# Reading the interface between a minibinder and a phage tail terminator

The surface this binder covers on the Caudoviricetes tail terminator has a largely nonpolar helical patch, made of alanine, leucine and proline. Beside it lie a strand with exposed backbone and a loop, with acidic side chains around the rim. The binder is an 80-residue minibinder that meets this surface mainly with its strands and a connecting loop.

Target sequence: MGYNVEATAVEVTIPAAKLPEALAALKALNQRDDLKTGGSSTGEKWFAWMDPDYDKNLHTVEDIMQEVGFQDNEMTAEGFRLGWYDSKTGGEEHFLRALAPFVDEGSYVEWEGEDRAKWRNVFRGGEMLTQTGTVTYEED

Starting binder sequence: MRVRVMRVEAEGSIWVAIANENNRVVAFFEVDPEDQDLFKKFSVDDLEKIASYLLKDRGDNVDPDEVKDLIRDELKKRLQ

This is the structural model for those sequences.
């Protein structure tokens, strides 16, 4: 049983010049067993549904973020653009936070959970901030 | 396949990105330290021509380490 989340808006980009450092940061996360929810009875740990050796087997930011669960990511000569997400939550916030030093200022992801909770990750000053959302209706 | 090449320098390392005709990166690798001077002797335009030639019969599913080795070996040939 899990909790499904949907990225209802995604505007996250990383310029090409920062991709080597971004890739290294995503690979370094594989040392953080304390963040991992998957594992074996013999004590091996991994992120959710990801390859336990993703840091050795995947070679681009695009490939790693696809393994995390983001779909239709693009890695071009200009840089990386994050795609959509509509799946069980499984650690995606850790990967987004690791990218924060490298994403374009003001990048963001808006989220809606299966219980209609709304929140937004905003990338500012090299950090990821989380904002809680509410719905209001204007009267004319 | 015909490719675009981008060379990125970061913190004393050199990285090469190779993108296909749809501007999608198909290989991204770090140049080995002993080969950095070799790669710097060629312009990005020259690297694009060389990589396009070497990859002309390949699809998008390339091994980045194989691509790196192919390019390095060809650059060495062109310097004699």

Each design makes one substitution in the best design so far and is compared with it. Every structure described here is computed rather than measured, as is every effect on binding.

## 1. F28I

Binder Phe28, on the third strand, rests against target Leu19, Pro20, Leu23 and Met75. What happens when isoleucine takes its place?

Prediction: Computed binding goes down. The variant cannot be placed reliably on the target, so its contacts are unknown. Isoleucine is also hydrophobic, but probably lacks the reach of a ring that spans the target's helix and strand. Phe28 stays.

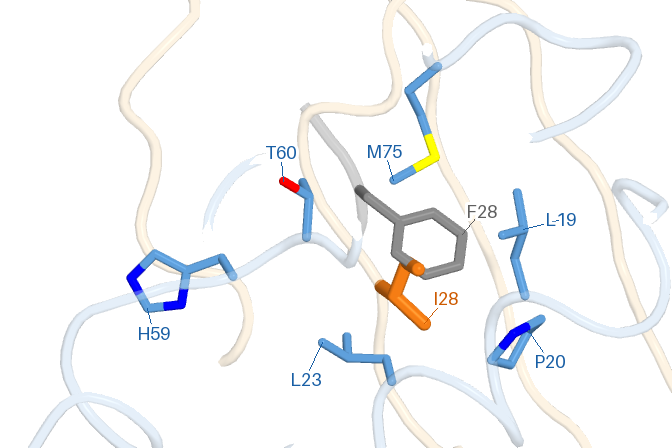
F28I, with the old side chain in gray, the new one in orange, and target residues including Leu19, Pro20, Leu23 and Met75 in blue. Only one of the repeated predictions is pictured each time, with dashes for its possible hydrogen bonds; the text follows the consensus of the predictions, so the two can differ.

## 2. M6I

On the binder's first strand, Met6 touches target Ala16 and Ala77. How does isoleucine compare?

Prediction: The substitution is predicted to boost binding. Ile6 keeps the contact with target Ala77 and loses the one with Ala16, so contacts alone do not explain the gain. Isoleucine branches at its beta carbon and suits strands, which may steady this part of the binder. M6I is carried forward.

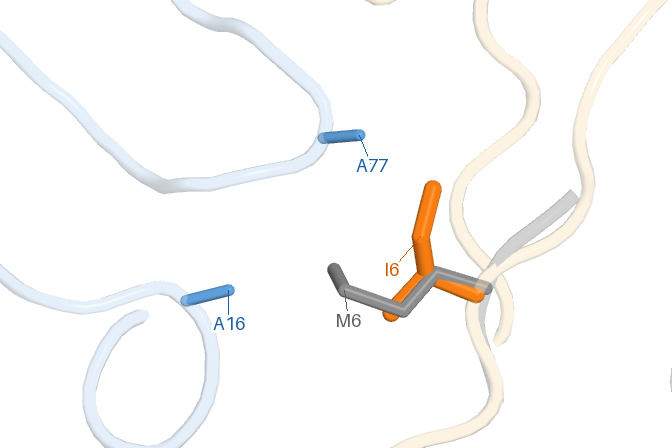
M6I beside target Ala16 and Ala77.

## 3. N23Y

Binder Asn23 sits in a loop and forms hydrogen bonds with target Glu78 and the backbone of target Ala77. What does tyrosine do here?

Prediction: It is computed to be strongly unfavorable. No dependable bound arrangement emerges. Tyrosine can form hydrogen bonds, but its hydroxyl lies much farther out than asparagine's amide and probably overshoots these partners. Asn23 is kept.

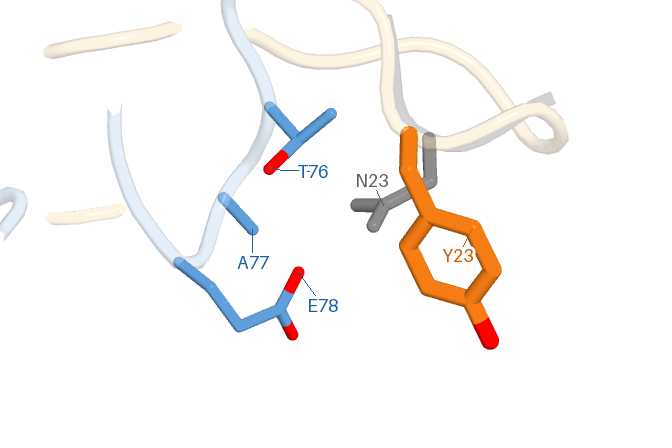
N23Y overlaid on the earlier pose, with target Thr76, Ala77 and Glu78.

## 4. V25Y

In the same binder loop, Val25 lies against target Met75 and Thr76, and its backbone hydrogen-bonds to that of Met75. How does tyrosine fare?

Prediction: Computed binding falls steeply, and the binder's position becomes uncertain. Tyrosine has the same backbone groups, but its bulk may hold the two main chains too far apart to pair. Val25 remains.

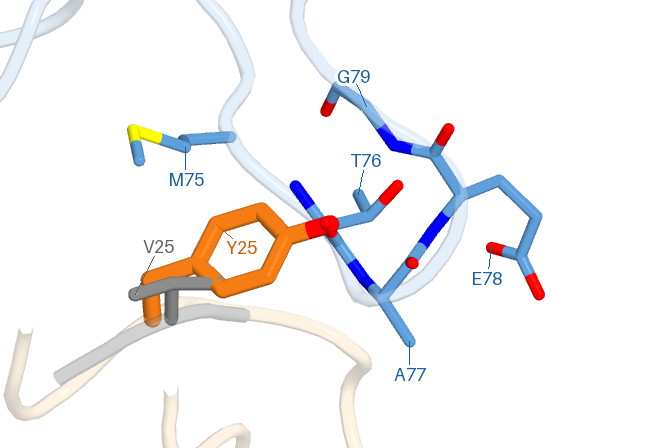
V25Y superimposed on the earlier pose, alongside target Met75 through Gly79.

## 5. F28R

The ring of binder Phe28 covers target Leu19, Pro20, Leu23 and Met75. What follows from substituting arginine?

Prediction: The change is predicted to be severely damaging, and it yields no trustworthy complex. Like isoleucine, arginine gives up the ring. It also brings a charge that is costly to bury against nonpolar residues, which may explain the larger loss. The substitution is dropped.

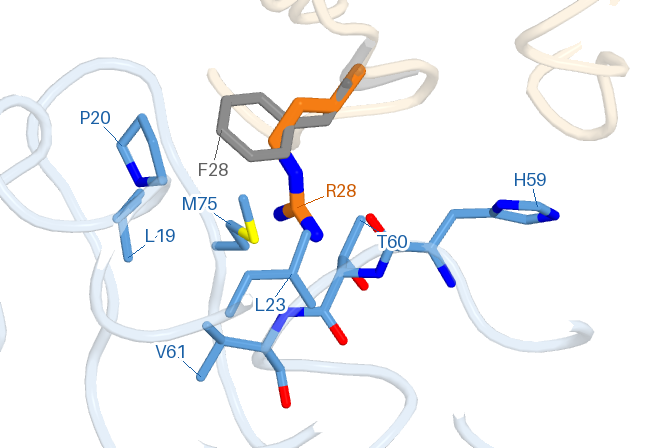
F28R on the earlier pose, among target residues including Leu19, Pro20, Leu23 and Met75.

## 6. W15M

From the binder's second strand, Trp15 leans on target Pro20 and Leu23. What is the effect of methionine?

Prediction: It is predicted to diminish binding greatly. Where the variant sits is unresolved. Aromatic faces stack well against proline rings, and a narrow, flexible methionine probably cannot replace the broad surface of the indole. Trp15 is retained.

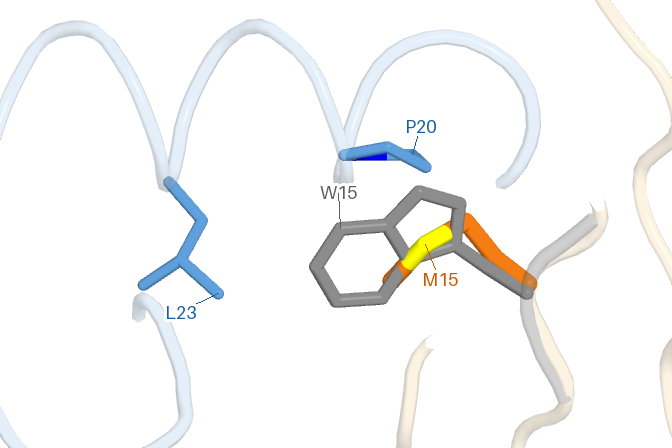
W15M placed on the earlier pose, facing target Pro20 and Leu23.

## 7. R24M

Binder loop residue Arg24 makes a salt bridge with target Glu62. How does the design respond to methionine?

Prediction: Computed binding goes down sharply, with no reliable geometry to inspect. Methionine preserves much of arginine's length but has no charge, which points to the lost attraction to the acidic rim as a likely cause. Arg24 stays.

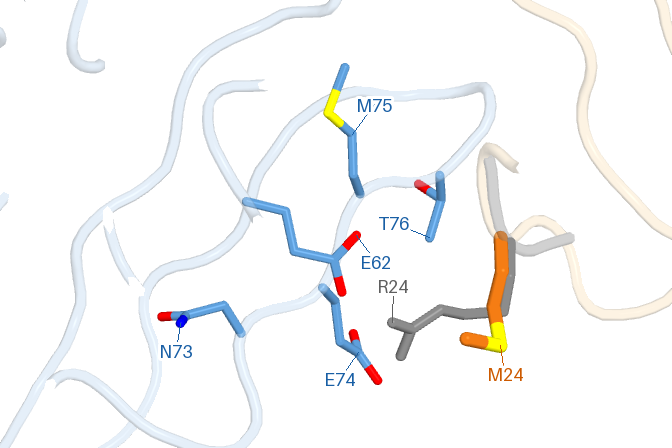
R24M overlaid on the earlier pose, near target Glu62 and Asn73 through Thr76.

## 8. N23I

Binder Asn23 hydrogen-bonds to the target's Ala77 backbone and to Glu78. What happens with isoleucine, which is closer to it in size than tyrosine is?

Prediction: This too is computed to be highly unfavorable, and its contacts cannot be assigned. An isoleucine side chain cannot form hydrogen bonds, so a compact shape alone appears insufficient here. The design is set aside.

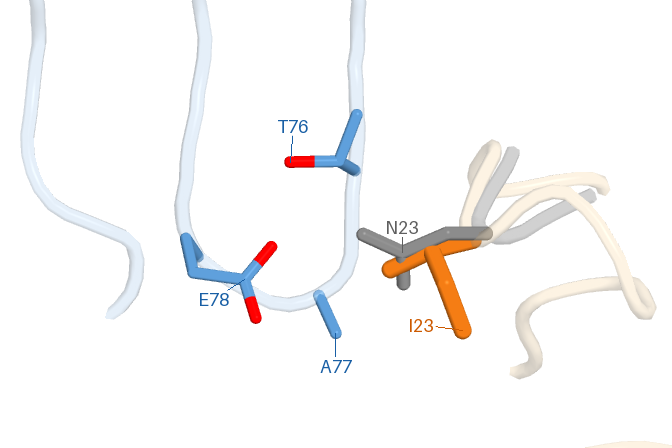
N23I shown on the earlier pose, next to target Thr76, Ala77 and Glu78.

## 9. N23D

Aspartate has nearly the shape of binder Asn23, the partner of target Ala77 and Glu78. What does this exchange do?

Prediction: It is predicted to be very damaging. The binding mode is left undefined. Aspartate replaces the amide's hydrogen-bond donor with a negatively charged oxygen, which may also repel target Glu78. Taken together, the three replacements suggest a need for a short, neutral donor, and Asn23 is kept.

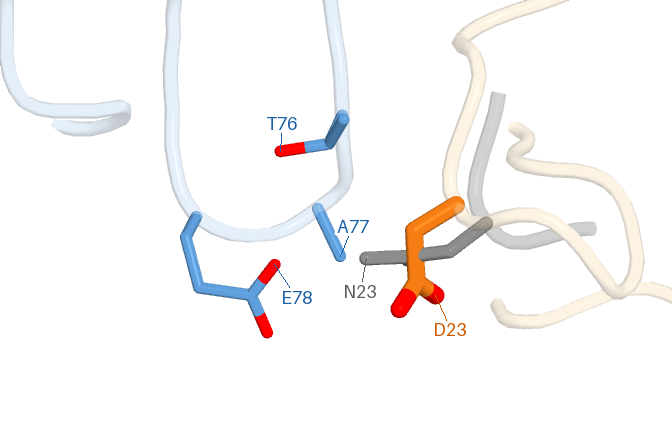
N23D superimposed on the earlier pose, with target Thr76, Ala77 and Glu78.

## 10. I6A

In the best design so far, binder Ile6 contacts target Ala77. How does alanine perform in its place?

Prediction: Computed binding goes down, and no well-defined complex results. A lone methyl group probably falls short of the target, and alanine favors strands less than isoleucine does. Both nonpolar bulk and strand preference may therefore matter here. Ile6 remains.

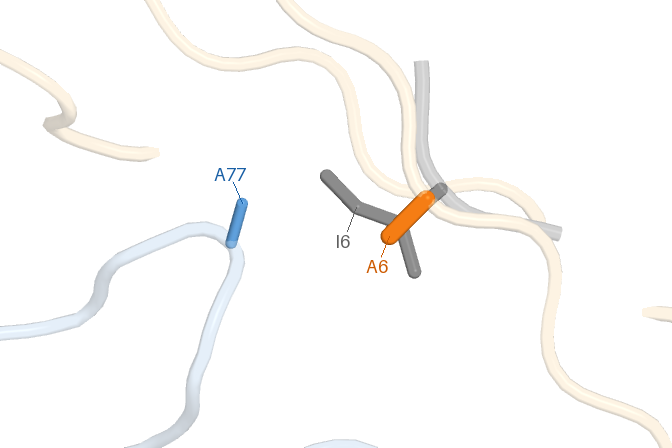
I6A opposite target Ala77.

## 11. V8L

Farther along the binder's first strand, Val8 touches target Ala17 and Pro20. What changes with leucine?

Prediction: The substitution is predicted to be advantageous. Leu8 still meets target Pro20 and now touches target Ala16 instead of Ala17. Its extra carbon may let it settle more closely onto the helix, where small alanine side chains leave room. V8L joins M6I in the best design so far.

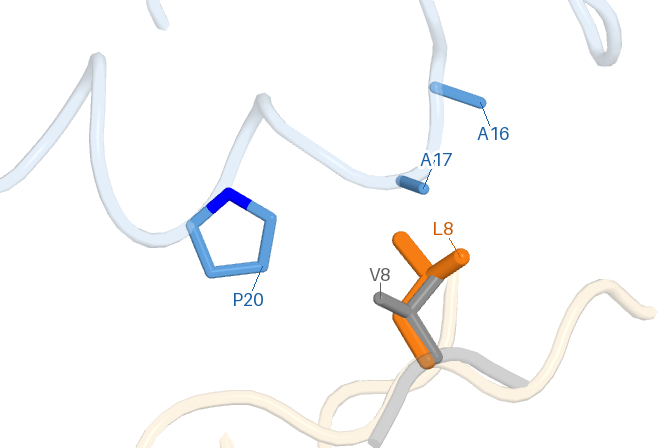
V8L with target Ala16, Ala17 and Pro20.

## 12. R24V

Binder Arg24 still pairs with target Glu62. What is the result of putting valine there?

Prediction: Valine is predicted to diminish binding markedly, and the variant's placement is unclear. Long and short nonpolar replacements have now fared alike. Both remove the positive charge, which supports an electrostatic explanation, although an effect on loop shape is also possible. Arg24 is retained.

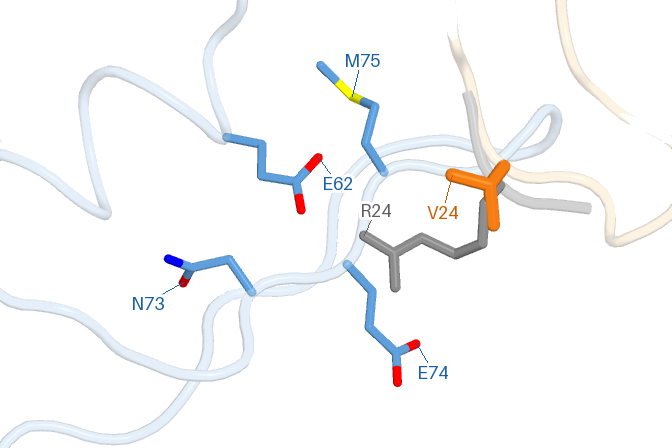
R24V near target Glu62, Asn73, Glu74 and Met75.

## 13. V25Y

With Leu8 now in the binder, Val25 continues to touch target Met75 and Thr76 and to pair with the Met75 backbone. How does tyrosine behave in this setting?

Prediction: Computed binding again drops a long way, without a credible bound structure. The repeat suggests a local problem, perhaps crowding at the target strand, that the change at binder position 8 does not relieve. Val25 stays.

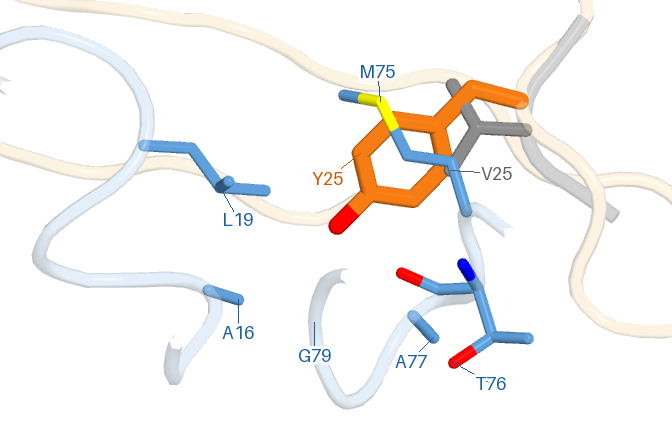
V25Y on the earlier pose, with target residues including Ala16, Leu19, Met75 and Thr76.

## 14. R4I

Binder Arg4, on the first strand, lies against target Ala77 and forms a salt bridge with target Glu78. What happens when it becomes isoleucine?

Prediction: Computed binding goes up. Ile4 keeps the contact with target Ala77, while binder Arg2 now touches that alanine too and takes over the salt bridge to Glu78. Binder Ile6 shifts from target Ala77 to target Ala17. Binder Leu8 loses contact with target Ala16, as does binder Ala10 with target Pro20. Plausibly, the binder gains a nonpolar, strand-favoring residue at little cost because a neighbor supplies the charge. R4I is carried forward.

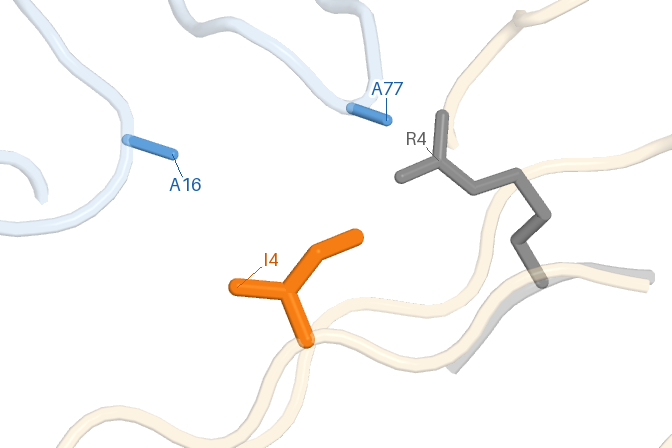
R4I with the old binder overlaid on the new pose, beside target Ala16 and Ala77.

## 15. A17M

The binder's own Ala17, on its second strand, has no persistent contact with the target. What does methionine do at this position?

Prediction: It is computed to be favorable. Met17 reaches target Ala16, Leu19 and Ala77. The long, flexible side chain probably fills nonpolar space between the target's helix and loop that alanine leaves empty. A17M becomes part of the best design so far.

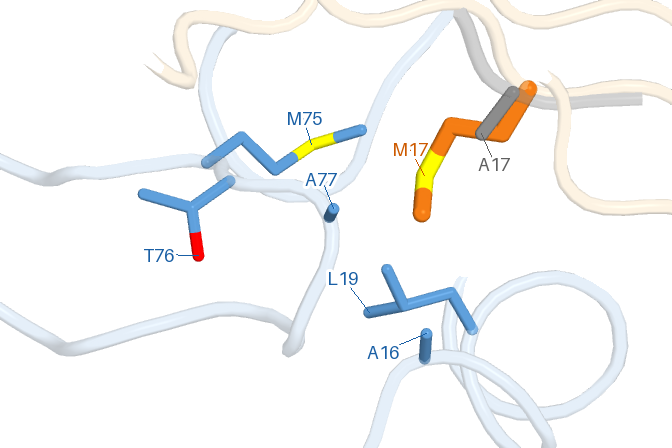
A17M among target Ala16, Leu19, Met75, Thr76 and Ala77.

## 16. N23Y

Binder Asn23 now touches target Thr76 as well as hydrogen-bonding to the Ala77 backbone and Glu78. How does tyrosine fare with the accumulated substitutions in place?

Prediction: It is once more predicted to be highly damaging, and the complex cannot be modelled with any certainty. The gains elsewhere apparently do not make up for losing the short amide and its hydrogen bonds. Asn23 remains.

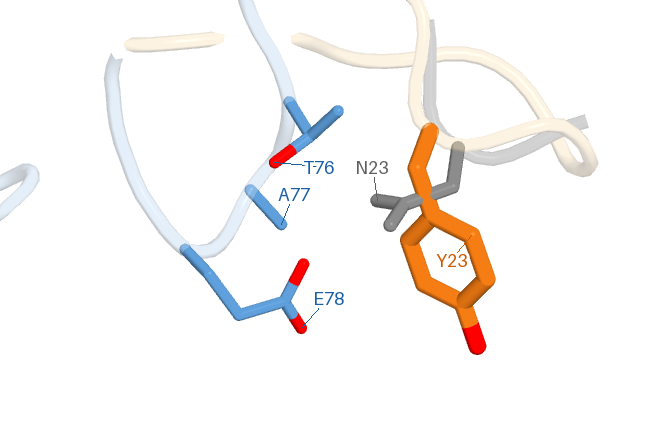
N23Y placed on the earlier pose, facing target Thr76, Ala77 and Glu78.

## What this target wants from a binder

The best design overall comes from design 15 and carries R4I, M6I, V8L and A17M. Its computed binding is far better than that of the start, and its interface is predicted with confidence.

Final binder sequence: MRVIVIRLEAEGSIWVMIANENNRVVAFFEVDPEDQDLFKKFSVDDLEKIASYLLKDRGDNVDPDEVKDLIRDELKKRLQ

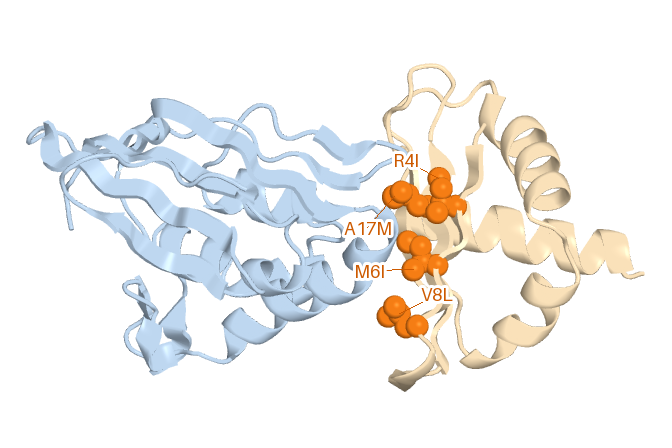
The whole final complex, with the target in pale blue, the binder in pale orange, and side chains that differ from the start as orange spheres.

Over the target helix, the predictions favor broad aromatic side chains. Binder Trp15 and Phe28 both cover target Pro20 and Leu23, and in the final complex Phe28 also reaches target Leu19, Thr60 and Met75. Smaller nonpolar replacements lower computed binding at both positions, and arginine at 28 lowers it sharply.

Along the target strand and loop, they favor a close fit: a short, neutral amide at binder position 23 for target Ala77 and Glu78, and a compact valine at 25, where the backbone pairs with target Met75. Arginine is preferred at binder position 24, although its salt bridge to target Glu62 is not among the final contacts, so its role there is less certain.

Around this core, the predictions favor medium-sized nonpolar residues on the binder's strands. In the final complex, Ile4 meets target Ala77, Ile6 meets target Ala17 and Pro20, Leu8 lies against target Glu21, and Met17 spans target Ala16, Leu19 and Ala77. Binder Arg2 supplies the charge partner for target Glu78.

On this computed evidence, the changes to avoid in the binder are removing either aromatic ring, putting a bulky, nonpolar or acidic residue at 23, making 24 nonpolar, placing a large ring at 25, and trimming 6 to alanine.